# Designing a minibinder for a bifunctional nuclease family protein

Target, a bifunctional nuclease family protein: MEVLGIAPASGGDQTAVLLRSKGAKRELTLLVGPLEAQGIAVPLQQLKPPRPLTHDLILSLIATLRSHLGRVVITDFKDNIYYATLYIEIDNKEMSIDSRPSDAIALALRANVPIYASNKALNNARPGQSIR

Starting binder: NPAAERRRSAENLRKALRFIRMLFRLGGSPRMVREFVGFFRQFLVPDHYGELLREYERLARAAQ

Backbone model:
């Protein structure tokens, strides 16, 4: 999946994150809150913060523990909420961590790692709501 | 280093201007776009933030 961008939604008052599969056959639109969208906008627009933001700090902590983010997966859509999983390589083992999709995307863009979507998430690819 | 800070701020200003112009072009409301303008303040020195605010105000008026 590639992040196409951030766009207005719902009459222009809400924010959406737009993703498309390689091959351009499948799309996801994730409605997000303003804080979540801002975290994605920073790496997407290549803004240079004067200090590490929260997602930058998370990746620094992972690196300090001699580990790295390998990939993220948007795993499910349930009760109008999308779910995501971070896959982290630690000591030659892979560990998974549940995450909000916005955080997973923000981290993946910063770490330059793949973003996947499960068939379950893609098959529910209609305009959705992120209830937070 | 003030000179480096100002160069970084100038680069961020270009990116922020491009971004808010795109959001308005795609139909973003002034309220929605204002959230990003406020967020971008931390990336800019004060006079560059002033430039961003002025462009926002111009675009918001044009969106009426």
């Amino acid at each position: 999946m590639e992040v196409l961008g951030i766009a207005p939604a719902s009459g222009g008052d809400q924010t959406a994150v737009l993703l498309r599969s390689k091959g351009a056959k499948r799309e996801l639109t994730l409605l997000v809150g303003p804080l979540e969208a801002q975290g994605i906008a920073v790496p997407l627009q290549q803004l240079k913060p004067p200090r590490p933001l929260t997602h930058d700090l998370i990746l620094s902590l992972i690196a300090t523990l001699r580990s790295h983010l390998g990939r993220v997966v948007i795993t499910d859509f349930k009760d109008n909420i999308y779910y995501a999983t971070l896959y982290i390589e630690i000591d030659n083992k892979e560990m998974s961590i549940d995450s909000r999709p916005s955080d997973a995307i923000a981290l993946a863009l910063r770490a330059n790692v793949p973003i996947y979507a499960s068939n379950k998430a893609l098959n529910n690819a209609r305009p959705g709501q992120s209830i937070r | 280093n003030p000179a480096a800070e100002r160069r970084r701020s100038a680069e961020n200003l270009r990116k922020a201007l491009r971004f808010i112009r795109m959001l308005f072009r795609l139909g973003g409301s002034p309220r929605m776009v204002r959230e990003f303008v406020g967020f971008f303040r931390q990336f800019l020195v004060p006079d560059h933030y002033g430039e961003l605010l002025r462009e926002y105000e111009r675009l918001a008026r044009a969106a009426q």

All structures and binding outcomes here are computed predictions, not measurements.

## The two helices

Problem: Should L26V/G28S/F39L/F43I be a priority to make?

Solution: No, predicted binding falls far below the starting baseline. Originally, binder Leu26 rests on target Pro8, while Phe39 and Phe43 in helix 2 cover target Gln38, Val42 and Leu47 through Pro49. The mutant has no reliable pose. Smaller side chains may underfill this surface, but no substitution is isolated, including G28S in the loop.

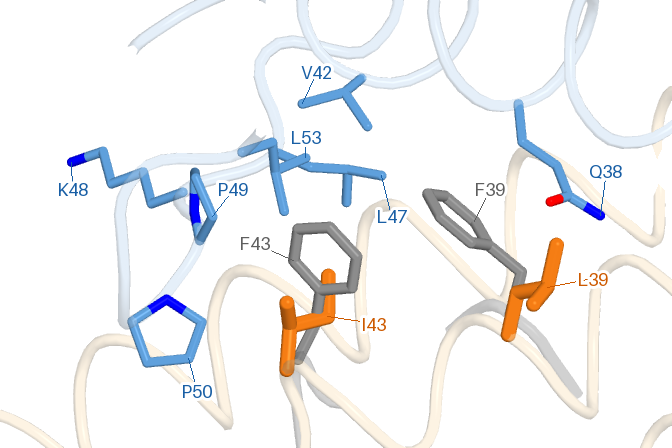
F43I and F39L on the baseline's pose near target Gln38, Val42 and Leu47, with old side chains gray, new ones orange and target residues blue. Each close-up shows one of several predicted models, with close polar atoms joined by dashes; a bond that most other predictions lack is treated as absent in the text.

Problem: Where does K15R stand against the baseline?

Solution: Ahead in predicted binding, and it becomes the baseline. In helix 1, both lysine and arginine hydrogen-bond to the backbone of target Gln46, and arginine gives up packing on target Leu47. These contacts do not explain the gain.

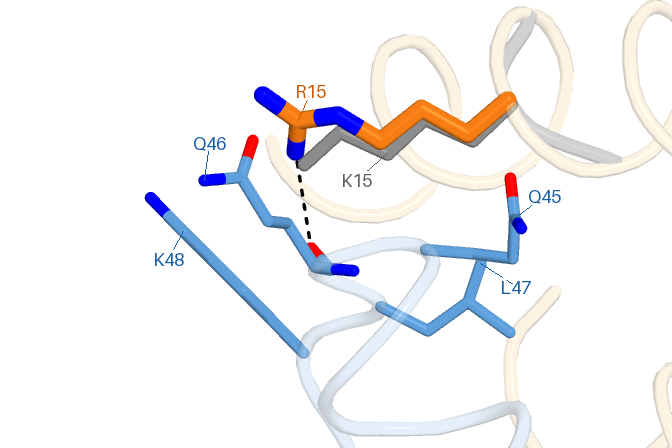
K15R beside target Gln46 and Leu47.

Problem: Is F19S/F36N/F39W/F43G likely to strengthen binding?

Solution: No, it is predicted to weaken it greatly. Binder Phe19 normally covers target Ile6 and Gln45, and binder Phe36 covers target Thr15, Ala37 and Gln38. Removing three rings and enlarging a fourth leaves no dependable pose, plausibly through lost hydrophobic fit.

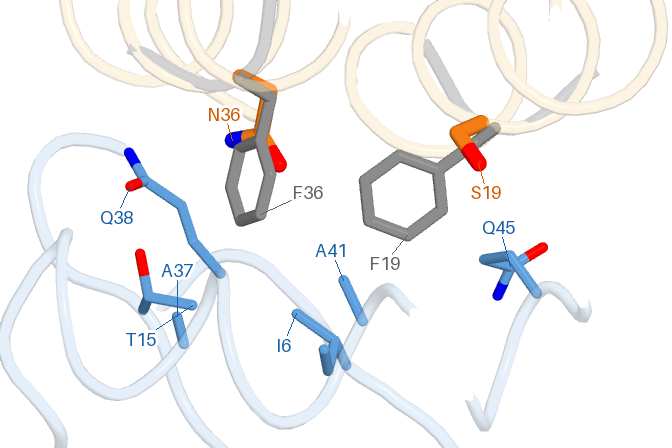
F36N and F19S on the baseline's pose near target Ile6, Ala37 and Gln45.

Problem: Does R15E deserve priority?

Solution: No, modelled binding drops sharply. Glutamate loses the hydrogen bond and packing with target Gln46 and only grazes target Gln45 and Leu47. Unlike lysine or arginine, it cannot donate to a backbone carbonyl, which may explain the drop.

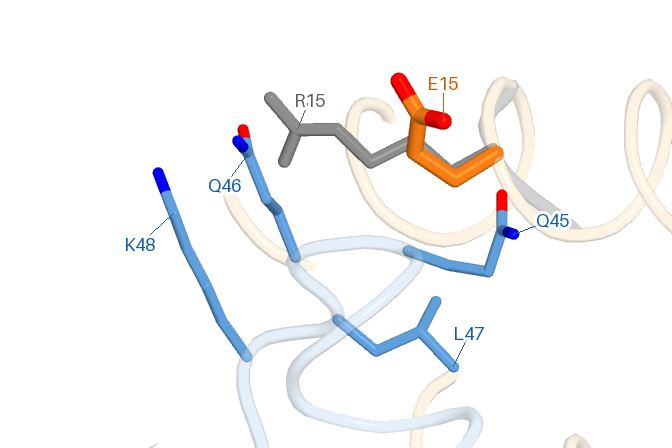
R15E near target Gln45, Gln46 and Leu47.

Problem: How does F40V compare with the baseline?

Solution: It is predicted to fall far behind. Phe40 in helix 2 lies against target Leu47, and with valine the binder cannot be placed confidently. Valine may be too short, and its branched shape also suits helices poorly.

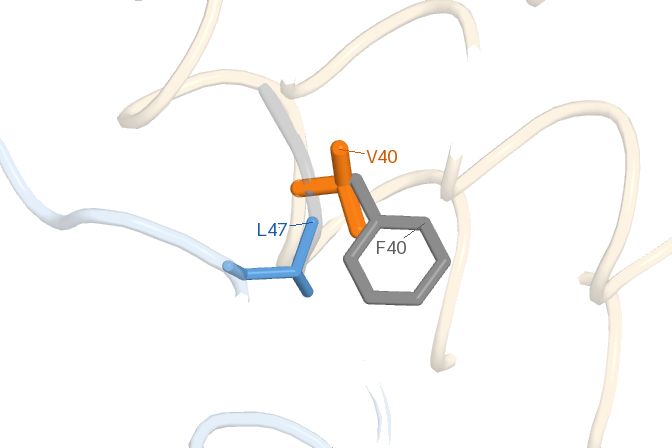
F40V on the baseline's pose beside target Leu47.

Problem: Is E11F/N12P/R15L/Q42M likely to bind more tightly?

Solution: No, much weaker binding is expected. Binder Glu11 and Gln42 make little contact, but Asn12 and Arg15 hydrogen-bond to the target backbone at Lys48 and Gln46. No clear pose remains. Losing both donors and putting proline in helix 1 are plausible causes that this mutant cannot separate.

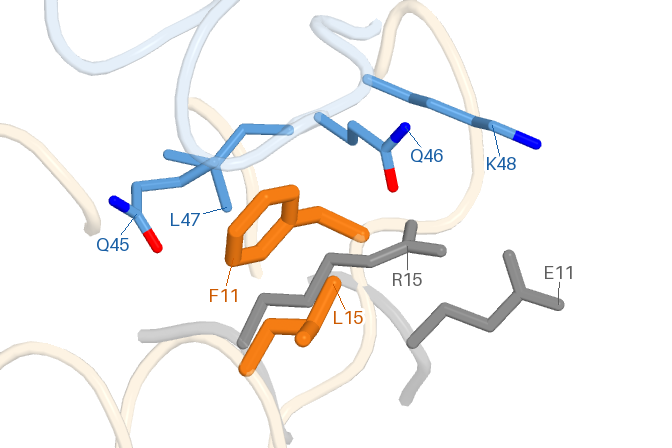
R15L and E11F on the baseline's pose near target Gln46 and Lys48.

## The loop and the helix faces

Problem: Should G28N be prioritized?

Solution: No, computed binding falls steeply. The binder's loop residue Gly28 only brushes target Pro8 and Gly12, yet asparagine leaves the pose uncertain. The turn may need glycine's small size or backbone freedom.

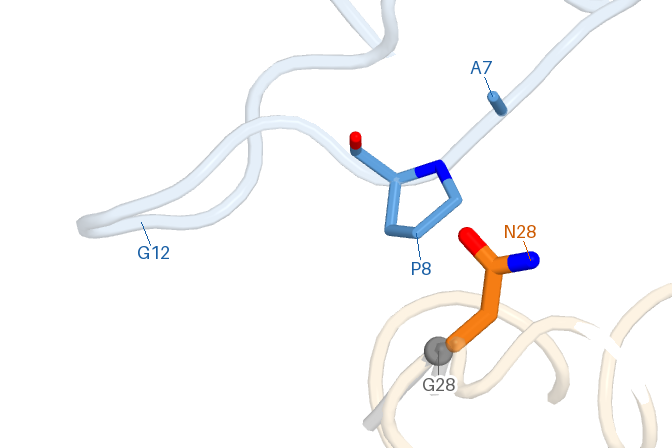
G28N near target Ala7, Pro8 and Gly12.

Problem: Where does A16N/F19Y/L23M/E35A stand?

Solution: Far behind the baseline in predicted binding. Binder Tyr19 loses target Ile6, binder Ala35 loses target Pro34, and helix 2 loses target Thr15. Binder Asn16 makes little contact. New packing, including binder Met23 against target Ala7, apparently fails to compensate, though no single substitution can be blamed.

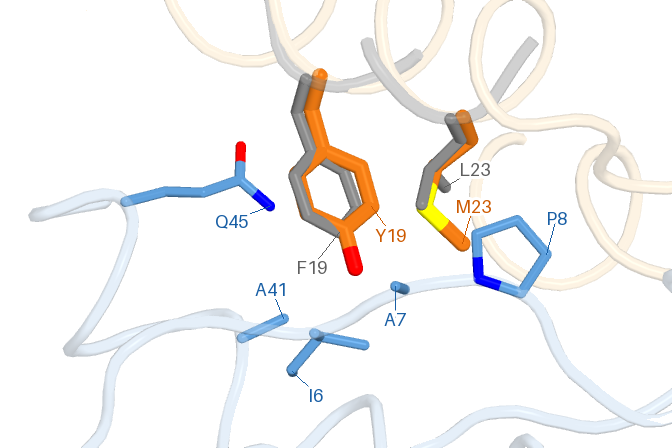
F19Y and L23M near target Ile6, Ala7, Pro8 and Gln45.

Problem: Is F40E likely to improve binding?

Solution: No, a large loss is predicted, with no trustworthy pose. A charge replaces the ring that met target Leu47. Together with F40V, this suggests that the position needs a large nonpolar side chain.

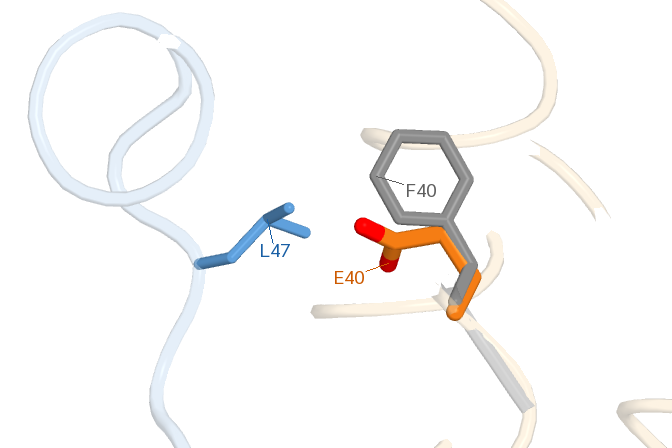
F40E on the baseline's pose beside target Leu47.

Problem: Is N12E worth prioritizing?

Solution: No, expected binding falls heavily, and the pose is unresolved. Asn12 in helix 1 touches target Leu47 and hydrogen-bonds to the backbone of target Lys48. Glutamate lacks the amide donor that this bond probably requires.

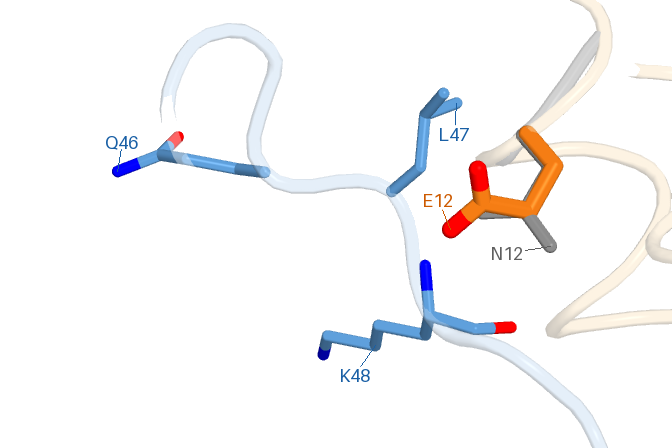
N12E on the baseline's pose near target Leu47 and Lys48.

Problem: Where does E11I stand against the baseline?

Solution: About level in predicted binding, so it is not kept. Glu11 in helix 1 has no stable contact in this baseline, whereas isoleucine leans on target Lys48. An added contact need not bring a gain.

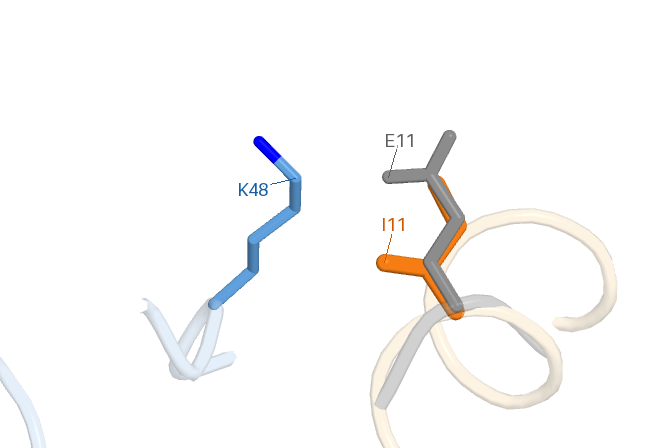
E11I beside target Lys48.

Problem: Is G27Y likely to strengthen binding?

Solution: No, it is predicted to weaken it. Where glycine made only glancing contact, tyrosine packs against target Ala7 and Pro8. However, the binder's loop residue Ser29 loses its hydrogen bonds to target Gly12, and binder Phe19 loses target Ile6. The bulky ring may displace the loop.

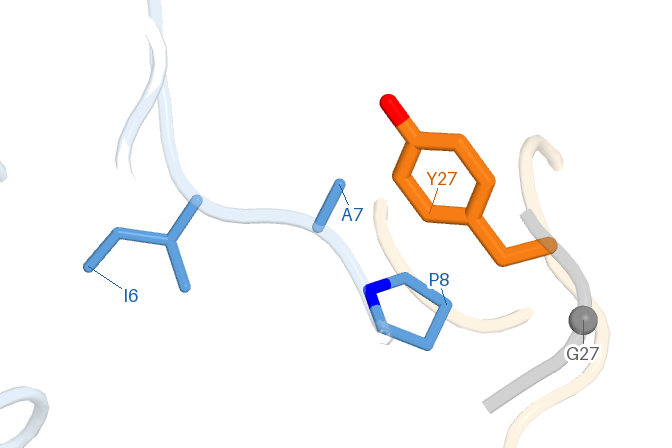
G27Y near target Ile6, Ala7 and Pro8.

## Around the target's strand and helix

Problem: Should E35D be a priority?

Solution: No, predicted binding drops greatly. Glu35 in helix 2 touches target Pro34, and its backbone hydrogen-bonds to target Gln38. Aspartate keeps the charge but yields no reliable pose. The contacts do not reveal why this small change costs so much.

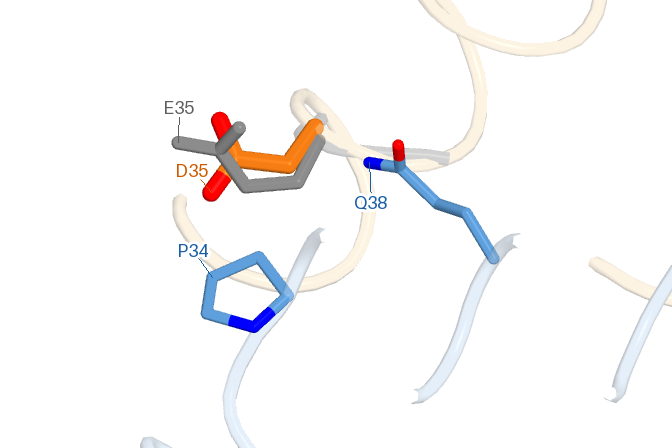
E35D on the baseline's pose near target Pro34 and Gln38.

Problem: How does L23Q compare with the baseline?

Solution: It is ahead in modelled binding and is carried forward with K15R. Leu23 in helix 1 rests on target Pro8, whereas glutamine hydrogen-bonds to the backbone of target Ile6, perhaps satisfying an exposed strand edge. Binder Leu26 and Phe43 also gain contact with target Ala7 and Leu53, respectively.

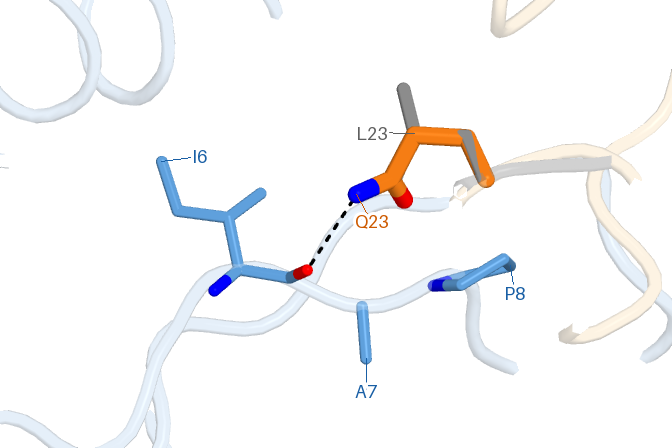
L23Q near target Ile6, Ala7 and Pro8.

Problem: Is F36W likely to tighten binding?

Solution: No, it is predicted to be about neutral, and the baseline stays. The larger ring in helix 2 trades target Thr15 for Ala41, while binder Ser29 loses its hydrogen bonds to target Gly12 and Asp13. Gains and losses may cancel.

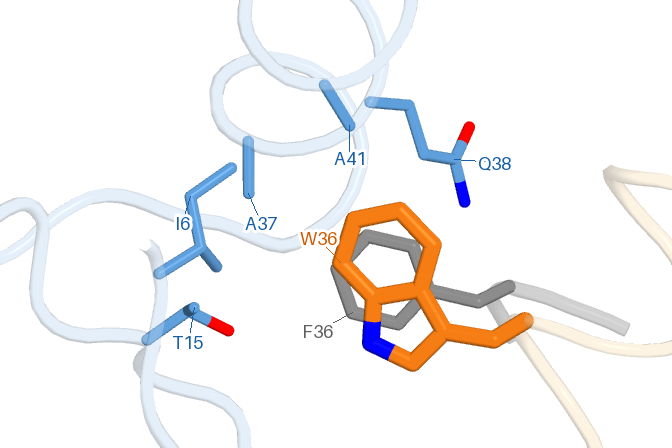
F36W near target Thr15, Ala37, Gln38 and Ala41.

Problem: Does A16I/M32L/E35G/F36W deserve priority?

Solution: Yes, predicted binding rises, and all four substitutions join the baseline. In helix 1, Ile16 packs against target Leu47, which alanine hardly reached, and binder Arg15 meets it too. Binder Trp36 reaches target Ile6 and Ala41 as well as Ala37 and Gln38. Binder Leu32 keeps target Pro8 but loses Asp13 and Thr15, and binder Gly35 only skims target Gln38.

Smaller neighbors may let tryptophan settle, or Ile16 may supply the gain. Since F36W alone is about neutral, the benefit seems to need at least one of the others.

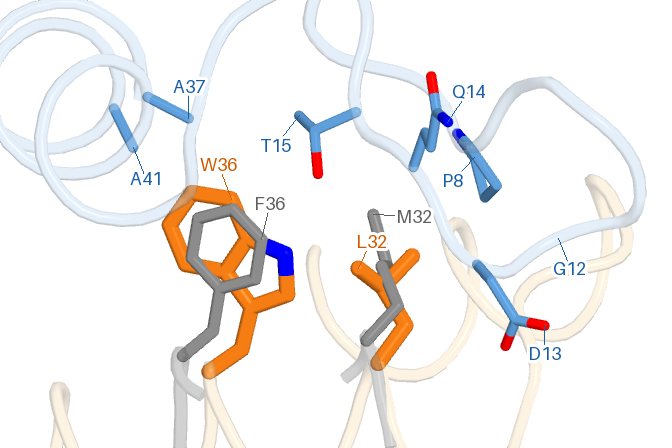
F36W and M32L near target Pro8, Thr15, Ala37 and Ala41.

Problem: Where does F19D stand?

Solution: Far behind the baseline in computed binding. Aspartate in helix 1 gains a hydrogen bond to target Gln45 but loses target Ile6. Binder Gln23 and Ser29 also lose their bonds to the target backbone. The new polar contact seems a poor exchange for the ring's packing.

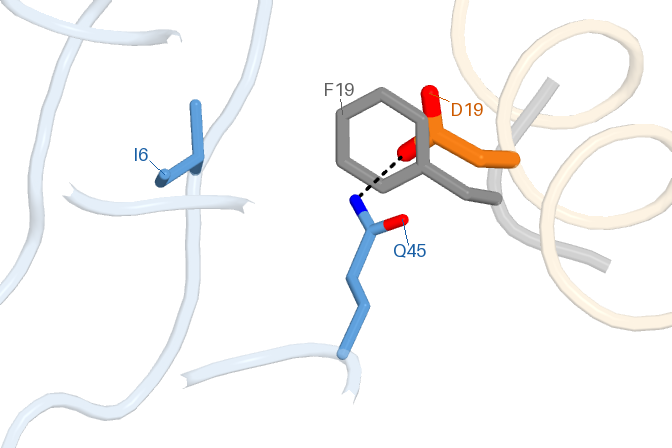
F19D near target Ile6 and Gln45.

Problem: Is Q42G likely to strengthen binding?

Solution: No, it is predicted to be about neutral and is not kept. Gln42 in helix 2 only grazes target Pro50 and Leu53, and glycine still brushes Pro50, so this side chain probably contributes little.

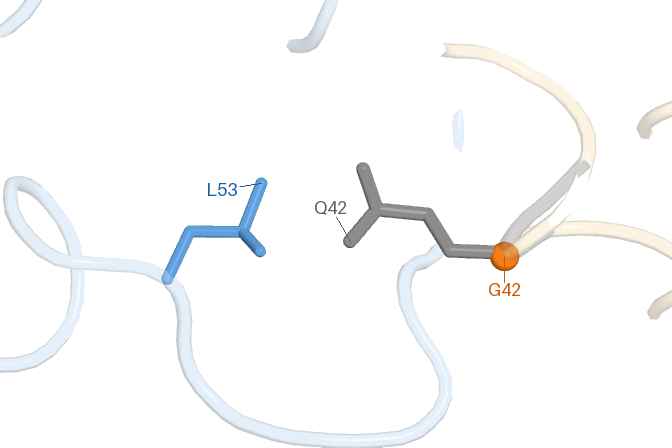
Q42G near target Leu53.

## The whole interface

The best design carries K15R/A16I/L23Q/M32L/E35G/F36W. Its interface is confidently modelled, and it is predicted to bind far better than the starting binder.

Final binder: NPAAERRRSAENLRRILRFIRMQFRLGGSPRLVRGWVGFFRQFLVPDHYGELLREYERLARAAQ

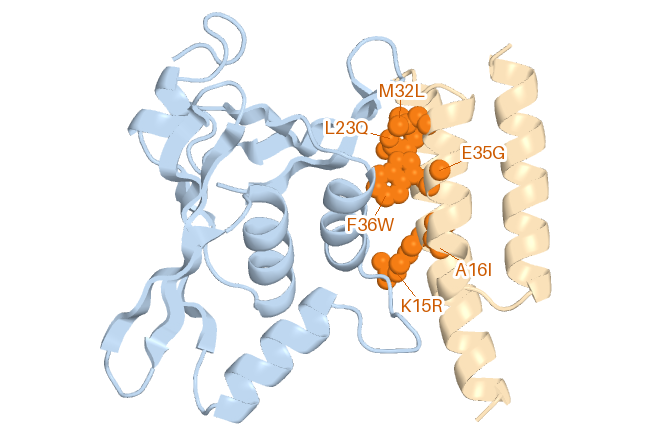
The final complex, with the target pale blue, the binder pale orange and side chains that differ from the start as orange spheres.

The predictions favor a broad hydrophobic face on the binder. Phe19 and Trp36 cover target Ile6 and the target helix, Phe39 and Phe43 meet target Val42, and Ile16, Phe40 and Phe43 gather around target Leu47. Binder Leu26 and Leu32 rest on target Pro8. Single substitutions support large nonpolar side chains most directly at binder positions 19 and 40, while position 36 accepts phenylalanine or tryptophan.

Around that face, they favor hydrogen-bond donors: binder Asn12 to the backbone of target Lys48, Arg15 to target Gln46, and Gln23 to the backbone of target Ile6. They also favor glycines at binder positions 27 and 28, probably to keep Ser29 against target Gly12 and Asp13. Binder positions 11 and 42 appear more tolerant. The predictions disfavor acidic residues at binder positions 12, 15, 19 and 40, aspartate at 35, added bulk in the loop, and shrinking the aromatic side chains.